A methionine on a helix, with a phenylalanine beside it and more methionines on nearby strands, marks a greasy patch on PhnB, a putative DNA-binding 3-demethylubiquinone-9 3-methyltransferase domain protein from Actinomycetes. Our binder is a nanobody aimed at that patch. All the structures here, and all the gains, losses and ties, are computational estimates rather than measurements.

Target: MRARRRVPPGAAGRHRPAPPPEEARMSVRLNPYLHFESTGREALEFYRSVLGGELQIMTFGDMGAEGPVPPPEGVMHGYLETPDGFVLMASDGEPGREAGAPTGISVSLSGDDPGKLGGWFTALAEGGTIDVPFEKQMWGDLFGQVTDRFGVRWLGNAADPQA

Starting nanobody: QVQLQESGGGLVQPGGSLRLSCSASGSGFIILAIGWYRQALGKQRELVANIVFNYFKIYIDSVKGRFTISRDNAKNMVYLQMNSLKPEDTAVYFCNAFAMSAPRLSDLYAYWGQGTQVTVSS

Structure prediction before any mutation:
């Protein structure tokens, strides 16, 4: 056992799930990287409670910070990977940071399972503001908008089989 | 992957100075934190100084005011200027980096150099 809980040197894979097979190797990915002032852990834990998955957080304290700048409990890097293959990343205290994004950006969840998307939308709305209720639109899809309690904006869209 | 190479260690009298250098090389990574750890004989490895996001400089209390960490991004070099050295600073000094590998950016990996000996003899 190592004397400190540091990420050990050496080979890839120690901190992560097994890489996908070579033919399934991801060549690119797009995911949100969220910037918070101080609430990054709470936000990521909240998103894991809604979307599920595995959450890993490295703090400034893990890097030796004792405070006040940067605060040791602050998130240096957080990584959430959900069962549906979504990835969210986040950090605290970075210059120019805004919760979720500047005006005009939302994180979109969409698909063909209204129960699942409705459940996610309802959970994300806890303590936040529903900007557009998650309801059937004129032509069939269920759609809603929420700003969650951390200031991150979300869209939900679900194909409604009863169109 | 990241490869780290230290230099600048040696023997010095108490009160003297040394400047450690660390070169970082490799491709396919983004370094989030880079800095220095040390391990004295019979002791656990401990942080000395880190630079996080190129601007948060972190020092343990026992070196504050005596050691200065700096980075030259153009040369991919990190330096530890060690002034007013004391016998208790005697240790192997390791360069360390925490980096995300491209293209996934999924996990942080720790990378370590081989170490450079600093000896402060009274």
């Amino acid at each position: 056992m190592r004397a400190r809980r540091r990420v050990p040197p050496g080979a890839a894979g120690r901190h992560r799930p097994a890489p996908p097979p070579e033919e399934a190797r991801m060549s690119v990915r797009l995911n949100p990287y969220l910037h918070f002032e101080s609430t990054g852990r709470e936000a990521l834990e909240f998103y894991r409670s809604v979307l599920g998955g595995e959450l890993q957080i490295m703090t400034f304290g893990d890097m030796g910070a004792e405070g006040p700048v940067p605060p040791p409990e602050g998130v240096m890097h957080g990584y959430l990977e959900t069962p549906d293959g979504f990835v969210l990343m986040a950090s605290d205290g970075e210059p120019g940071r805004e919760a979720g994004a500047p005006t005009g950006i939302s994180v979109s969840l969409s698909g063909d399972d209204p129960g699942k998307l409705g459940g996610w939308f309802t959970a994300l709305a806890e303590g936040g503001t529903i900007d557009v209720p998650f309801e059937k639109q004129m032509w069939g899809d269920l759609f809603g908008q929420v700003t969650d309690r951390f200031g991150v904006r979300w869209l939900g869209n679900a194909a409604d089989p009863q169109a | 992957q990241v490869q780290l190479q230290e230099s600048g260690g040696g023997l010095v009298q108490p009160g003297g100075s040394l400047r450690l250098s660390c070169s970082a090389s490799g491709s396919g990574f983004i370094i989030l934190a880079i800095g220095w750890y040390r391990q004295a004989l019979g002791k656990q490895r401990e942080l000395v100084a880190n630079i996080v996001f190129n601007y948060f400089k972190i020092y343990i209390d026992s070196v504050k005011g005596r050691f200065t960490i700096s980075r030259d991004n153009a040369k991919n070099m990190v330096y530890l200027q060690m002034n007013s050295l004391k016998p208790e600073d005697t240790a192997v000094y390791f360069c360390n980096a925490f980096a995300m590998s491209a293209p996934r950016l999924s996990d942080l990996y720790a990378y370590w150099g081989q170490g450079t000996q600093v000896t402060v003899s009274s």

Numbering runs sequentially along each chain, with no antibody scheme. At the start, the binder's CDR2 loop covers the target's Phe60, Met63 and Met76, while CDR3 lies over its Met58, His77 and Tyr79. Each variant is built on the running best and compared with it.

Does L108F weaken or strengthen the binder's grip?

Prediction: Neither, the grip is essentially unchanged. In CDR3, Leu108 rests against the target's Met58 and His77. Phenylalanine keeps both and reaches Gln56, so there seems to be room for a ring but no reward.

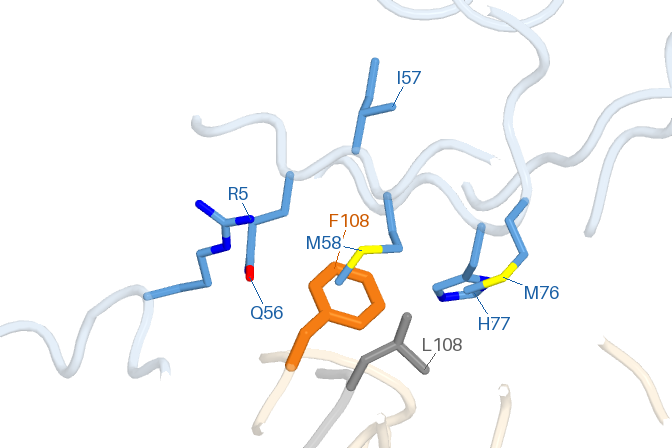
L108F near the target's Gln56, Met58 and His77, with the old side chain gray, the new one orange and target residues blue. Each close-up shows one of several predicted models, with close polar atoms joined by dashes; the text follows the consensus of the predictions, so the two can differ.

Is binding enhanced by Y55G/S106K?

Prediction: No, essentially unaltered. CDR2's Tyr55 only grazes the target, and glycine loses that touch. In CDR3, Lys106 keeps serine's contact with the target's Tyr79 and adds a salt bridge to Glu81. An exposed ion pair competes with water, which may limit its value.

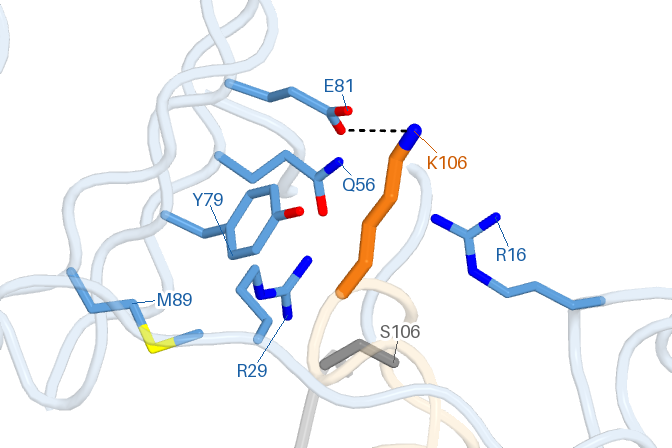
S106K beside the target's Tyr79 and Glu81.

Is V52D/D107E likely to gain or lose affinity?

Prediction: Likely to lose affinity. CDR2's Val52 nestles among the target's Phe60, Met63 and Met76, whereas CDR3's Asp107 hardly meets the target. The variant has no reliable placement. A charge among greasy side chains is the likelier culprit, though the pairing leaves that open.

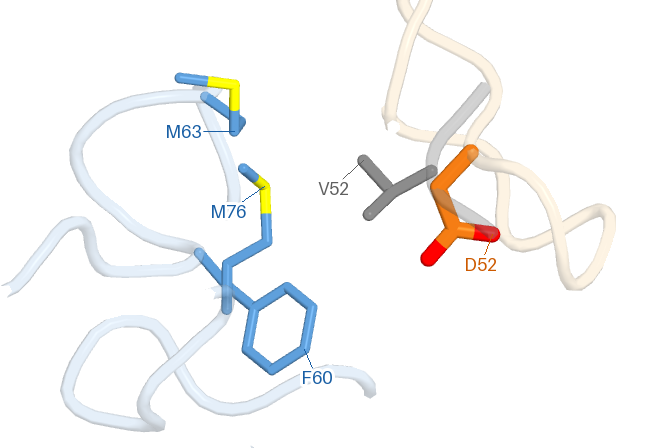
V52D overlaid near the target's Phe60, Met63 and Met76.

Does V52A/I58V hurt binding?

Prediction: Yes, it hurts. Ile58, also in CDR2, lies against the target's Met63, Gly64, Ala65 and Pro70. Both changes trim hydrophobic side chains, and no dependable complex emerges, perhaps because the patch is left underfilled.

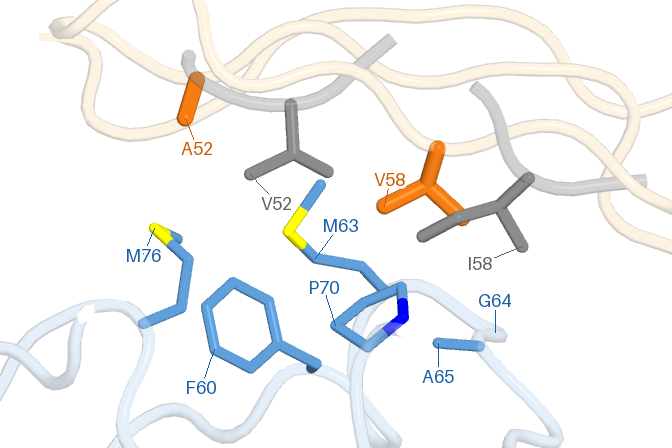
V52A/I58V among the target's Phe60, Met63, Pro70 and Met76.

Will V52D/A110Y loosen or tighten the grip?

Prediction: Loosen it. CDR3's Ala110 only brushes the target's Val7, and a tyrosine there cannot be assessed because the binding arrangement is uncertain. Suspicion again falls on aspartate at 52.

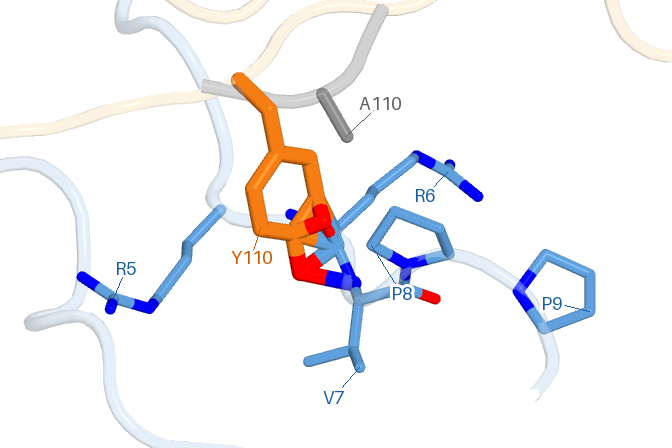
A110Y near the target's Arg6, Val7 and Pro8.

Does F56R enhance binding?

Prediction: Yes, it does. CDR2's Phe56 leans on the target's Phe60, Val69 and Pro70. Arginine keeps Phe60, reaches Glu94 and hydrogen-bonds to the backbone of Asp92 and Gly93. Its greasy stem and polar tip plausibly suit the edge of the patch. The binder also shifts, letting its framework Tyr37 bond to the target's Met63 backbone. This becomes the running best.

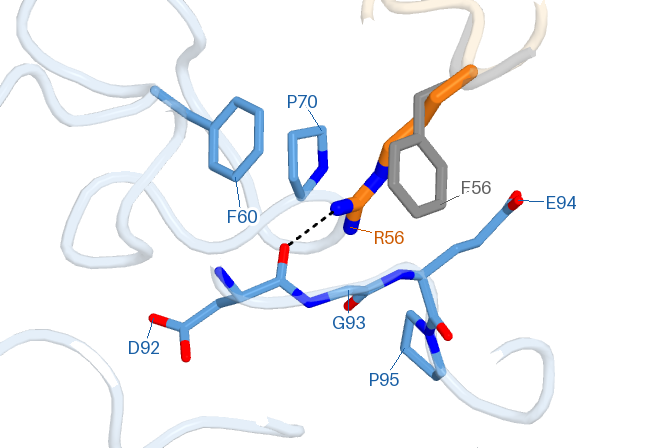
F56R with the target's Phe60, Asp92, Gly93 and Glu94.

Should I58A/D107V gain or lose affinity?

Prediction: Likely to lose a great deal. In the running best, Ile58 contacts the target's Phe60 and Pro70, and Asp107 hydrogen-bonds to its Gln56. Alanine removes most of one side chain, and valine's cannot make the bond. No trustworthy pose results, and either change could be responsible.

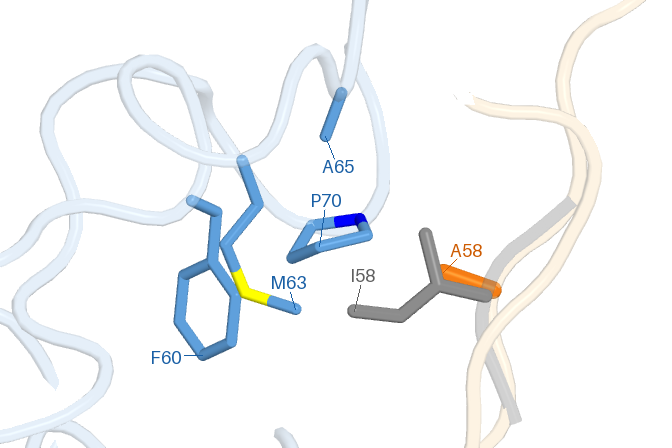
I58A overlaid near the target's Phe60 and Pro70.

Does F98W/Y109W harm binding?

Prediction: No, binding is essentially unchanged. CDR3's Phe98 sits against the target's Met58, Met63 and Met76, and tryptophan keeps the first two. Methionine's flexibility may let it accommodate either ring. Position 109 has no lasting contact before or after.

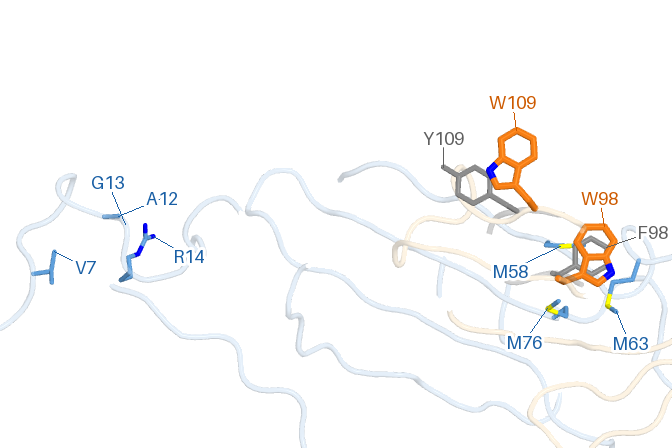
F98W/Y109W with the target's Arg14, Met58, Met63 and Met76.

Does V52D/R56F weaken or strengthen the grip?

Prediction: It weakens it sharply. Restoring Phe56 gives up arginine's hydrogen bonds and makes this simply the starting design with Asp52. The start has a defined pose and this variant does not, which points to the aspartate. The target's Met63 and Met76 offer nothing to repay stripping water from a charge.

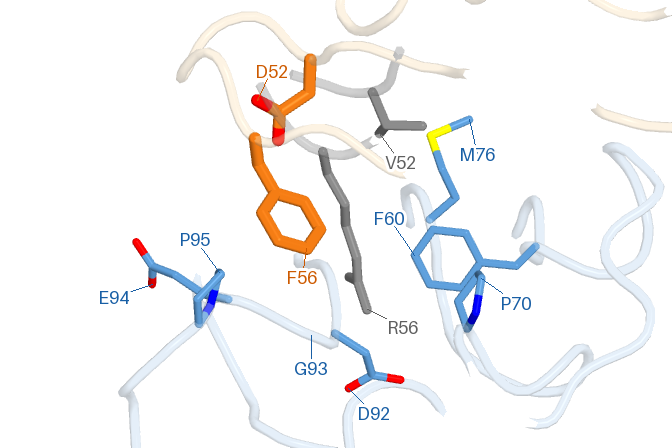
V52D/R56F near the target's Phe60, Met76 and Asp92.

Is binding improved by P103W?

Prediction: No, essentially unaltered. CDR3's Pro103 has no regular partner, while tryptophan reaches the target's Pro19. As the pose shifts, the binder's Leu105 gains contacts but its Arg104 and Asp107 lose hydrogen bonds, apparently an even trade.

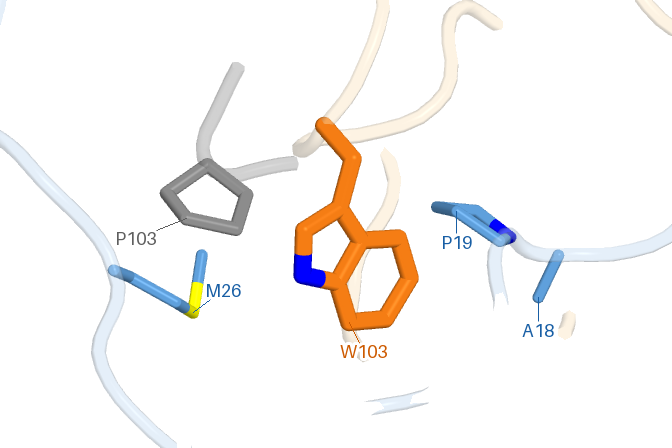
P103W by the target's Pro19 and Met26.

Is Y109T likely to raise or lower affinity?

Prediction: Likely to lower it. Neither side chain steadily touches the target, so direct contacts don't explain this. The binder does shift, and its Val52 leaves the target's Met63. Since tryptophan is tolerated here, a large ring may help support CDR3.

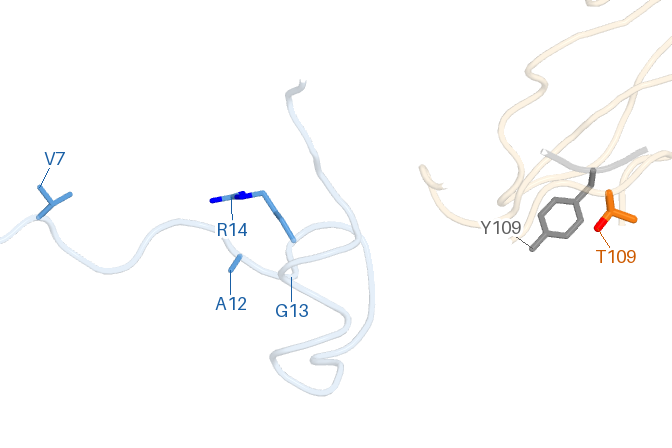
Y109T near the target's Val7 and Arg14.

Does Y55N hurt binding?

Prediction: No, it stays about the same. Tyr55 now rests on the target's Arg97, a contact asparagine gives up, while the binder's Arg56 gains a salt bridge to the target's Glu94. The ring at 55 looks dispensable.

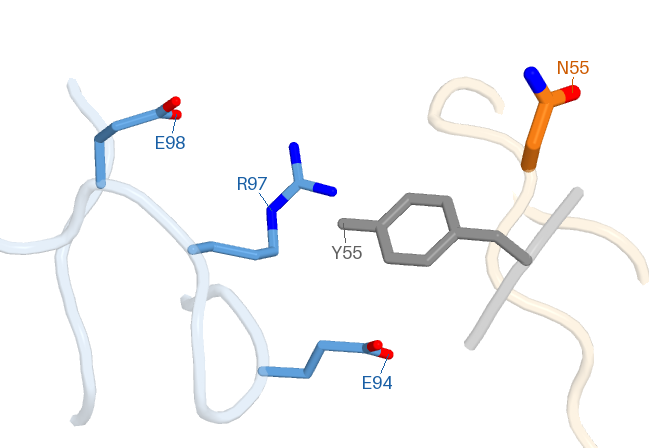
Y55N beside the target's Glu94 and Arg97.

Will S101Y/P103T loosen or tighten the hold?

Prediction: Loosen it. Neither CDR3 position has a steady contact beforehand. Tyr101 finds none, and Thr103 merely skims the target's Ala24 to Met26. The binder shifts and its Arg104 loses a backbone hydrogen bond, but that also happens in neutral variants, so the cause is unclear.

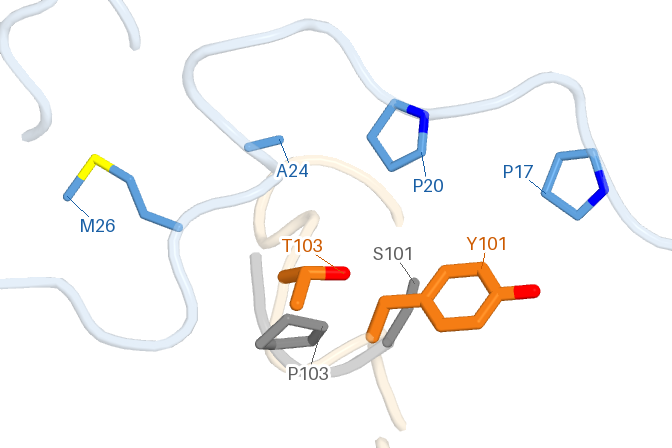
S101Y/P103T near the target's Pro20, Ala24 and Met26.

Is binding enhanced by I58F/S106Q?

Prediction: No, greatly diminished. Ser106 is only lightly engaged, while Ile58 fits against the target's Phe60 and Pro70. The variant yields no credible arrangement. A rigid ring may not fit where isoleucine does, though glutamine could share the blame.

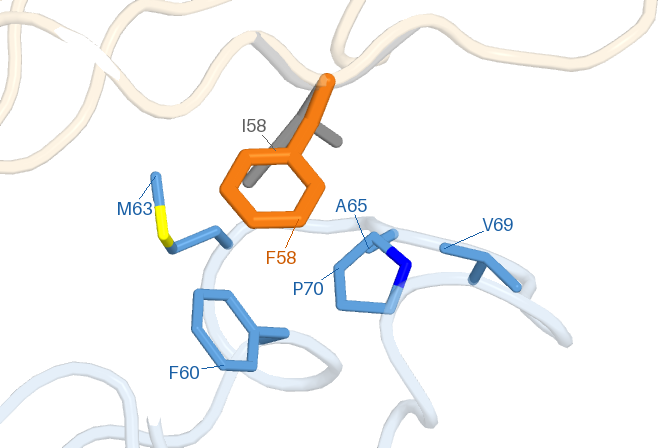
I58F overlaid among the target's Phe60, Met63 and Pro70.

Should A33G gain or lose affinity?

Prediction: Likely to lose. CDR1's Ala33 lightly touches the target's Met63 and Met76, and glycine retains only a trace of Met76. The binder's Asp107 also loses its bond to the target's Gln56. The methyl group may fill a small gap or steady the backbone.

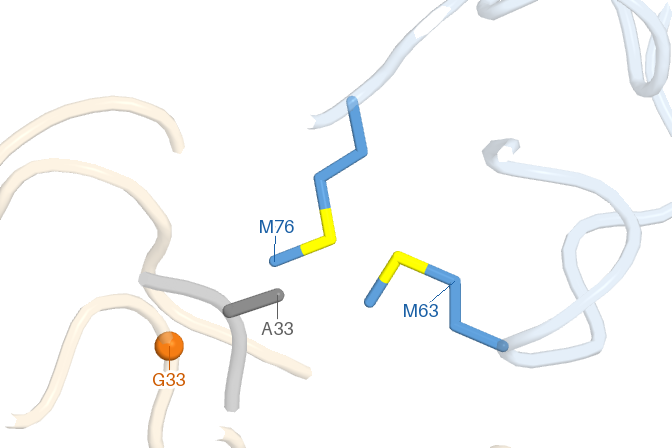
A33G facing the target's Met63 and Met76.

Does L32H harm binding?

Prediction: Yes, it does. CDR1's Leu32 lies against the target's His77. Histidine keeps that contact, adds Met76 and hydrogen-bonds to its backbone, but the binder moves and its Arg104 and Asp107 lose their bonds. A polar ring may cost more to bury than one new bond returns.

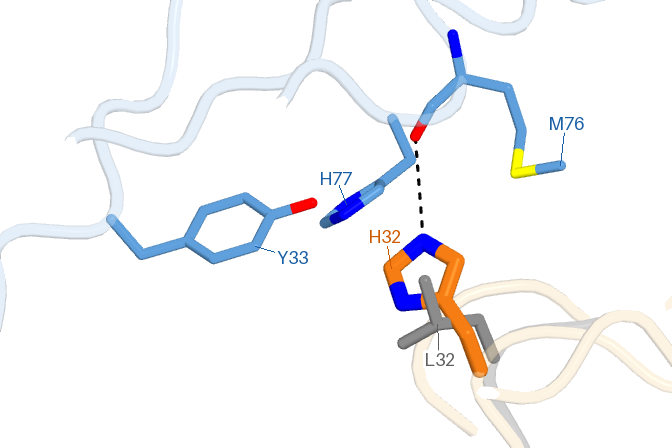
L32H beside the target's Met76 and His77.

Does R56L/P103R weaken or strengthen the grip?

Prediction: It strengthens it. Leu56 keeps the target's Phe60 but gives up arginine's backbone bonds, and Arg103 just reaches the target's Glu23, Ala24 and Met26. In the shifted pose, the binder's Ile58 gains the target's Met63, and its Leu105 gains Arg29 and Met89. Better packing may outweigh the lost bonds, though neither change can be credited alone. Both carry forward into the running best.

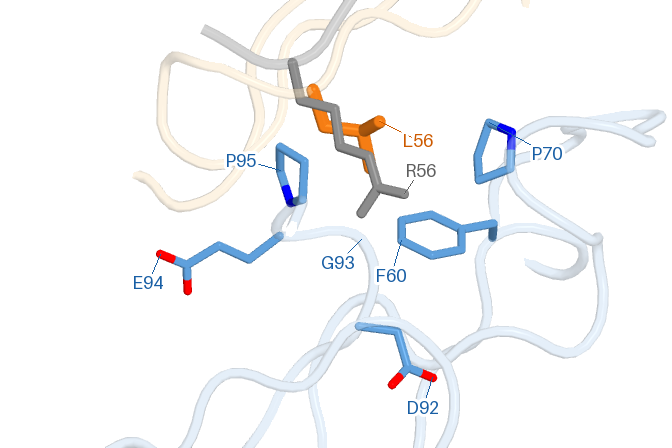
R56L near the target's Phe60, Pro70 and Asp92.

Is binding enhanced by V52T/L105P?

Prediction: Yes, enhanced. Thr52 only grazes the target's Phe60 and Met76, where valine packed against Met63 and Met76. CDR3's Pro105 keeps the target's Arg29 and Tyr79 but drops Met89, and the binder's Ala33 settles onto the target's Met76. Contacts alone don't explain the gain. Threonine preserves valine's branched shape without a charge, and proline may stiffen the loop. Both changes are kept.

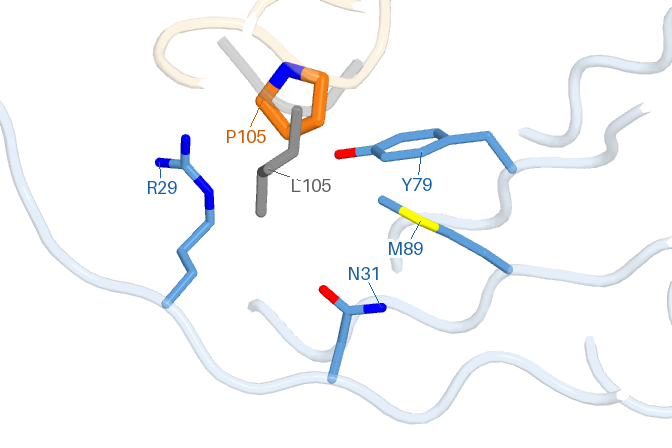
L105P by the target's Arg29, Tyr79 and Met89.

That variant is the overall best. It differs from the start by V52T/F56L/P103R/L105P, has a confidently modelled interface and is predicted to bind far better.

Final nanobody: QVQLQESGGGLVQPGGSLRLSCSASGSGFIILAIGWYRQALGKQRELVANITFNYLKIYIDSVKGRFTISRDNAKNMVYLQMNSLKPEDTAVYFCNAFAMSARRPSDLYAYWGQGTQVTVSS

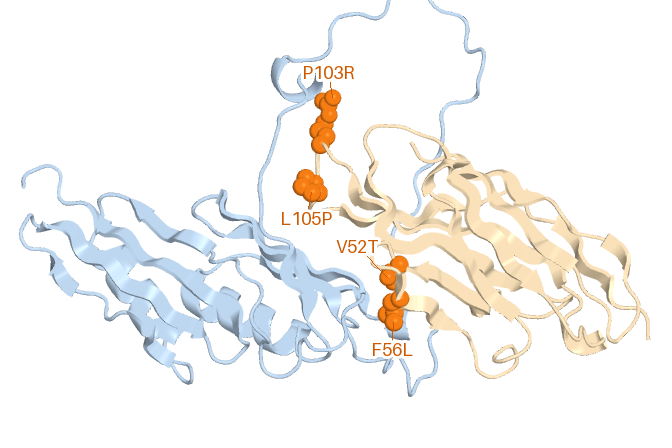
The final complex, with the target pale blue, the binder pale orange and side chains that differ from the start as orange spheres.

So what does this target want? The predictions favor hydrophobic cover for its Phe60 and its methionines at 58, 63 and 76. On the binder, that means isoleucine at 58, an aromatic ring at 98, leucine at 32 and alanine at 33. Position 52 suits a small, branched, uncharged side chain. At 56, arginine beats phenylalanine, and leucine does better still when paired with Arg103.

Toward the rim, the final model has the binder's Pro105 against the target's Arg29 and Tyr79, its Arg103 backbone bonded to Arg29, and its Asp107 in a salt bridge with Arg2. A large aromatic is favored at binder position 109, while 55 and 108 tolerate the substitutions tried.

The predictions argue against aspartate at 52, histidine at 32, glycine at 33 and threonine at 109. Every variant that resizes Ile58 also fares worse, though always alongside a second change. An added salt bridge or hydrogen bond is no guarantee of a predicted gain, and the fit over the greasy patch appears to matter more.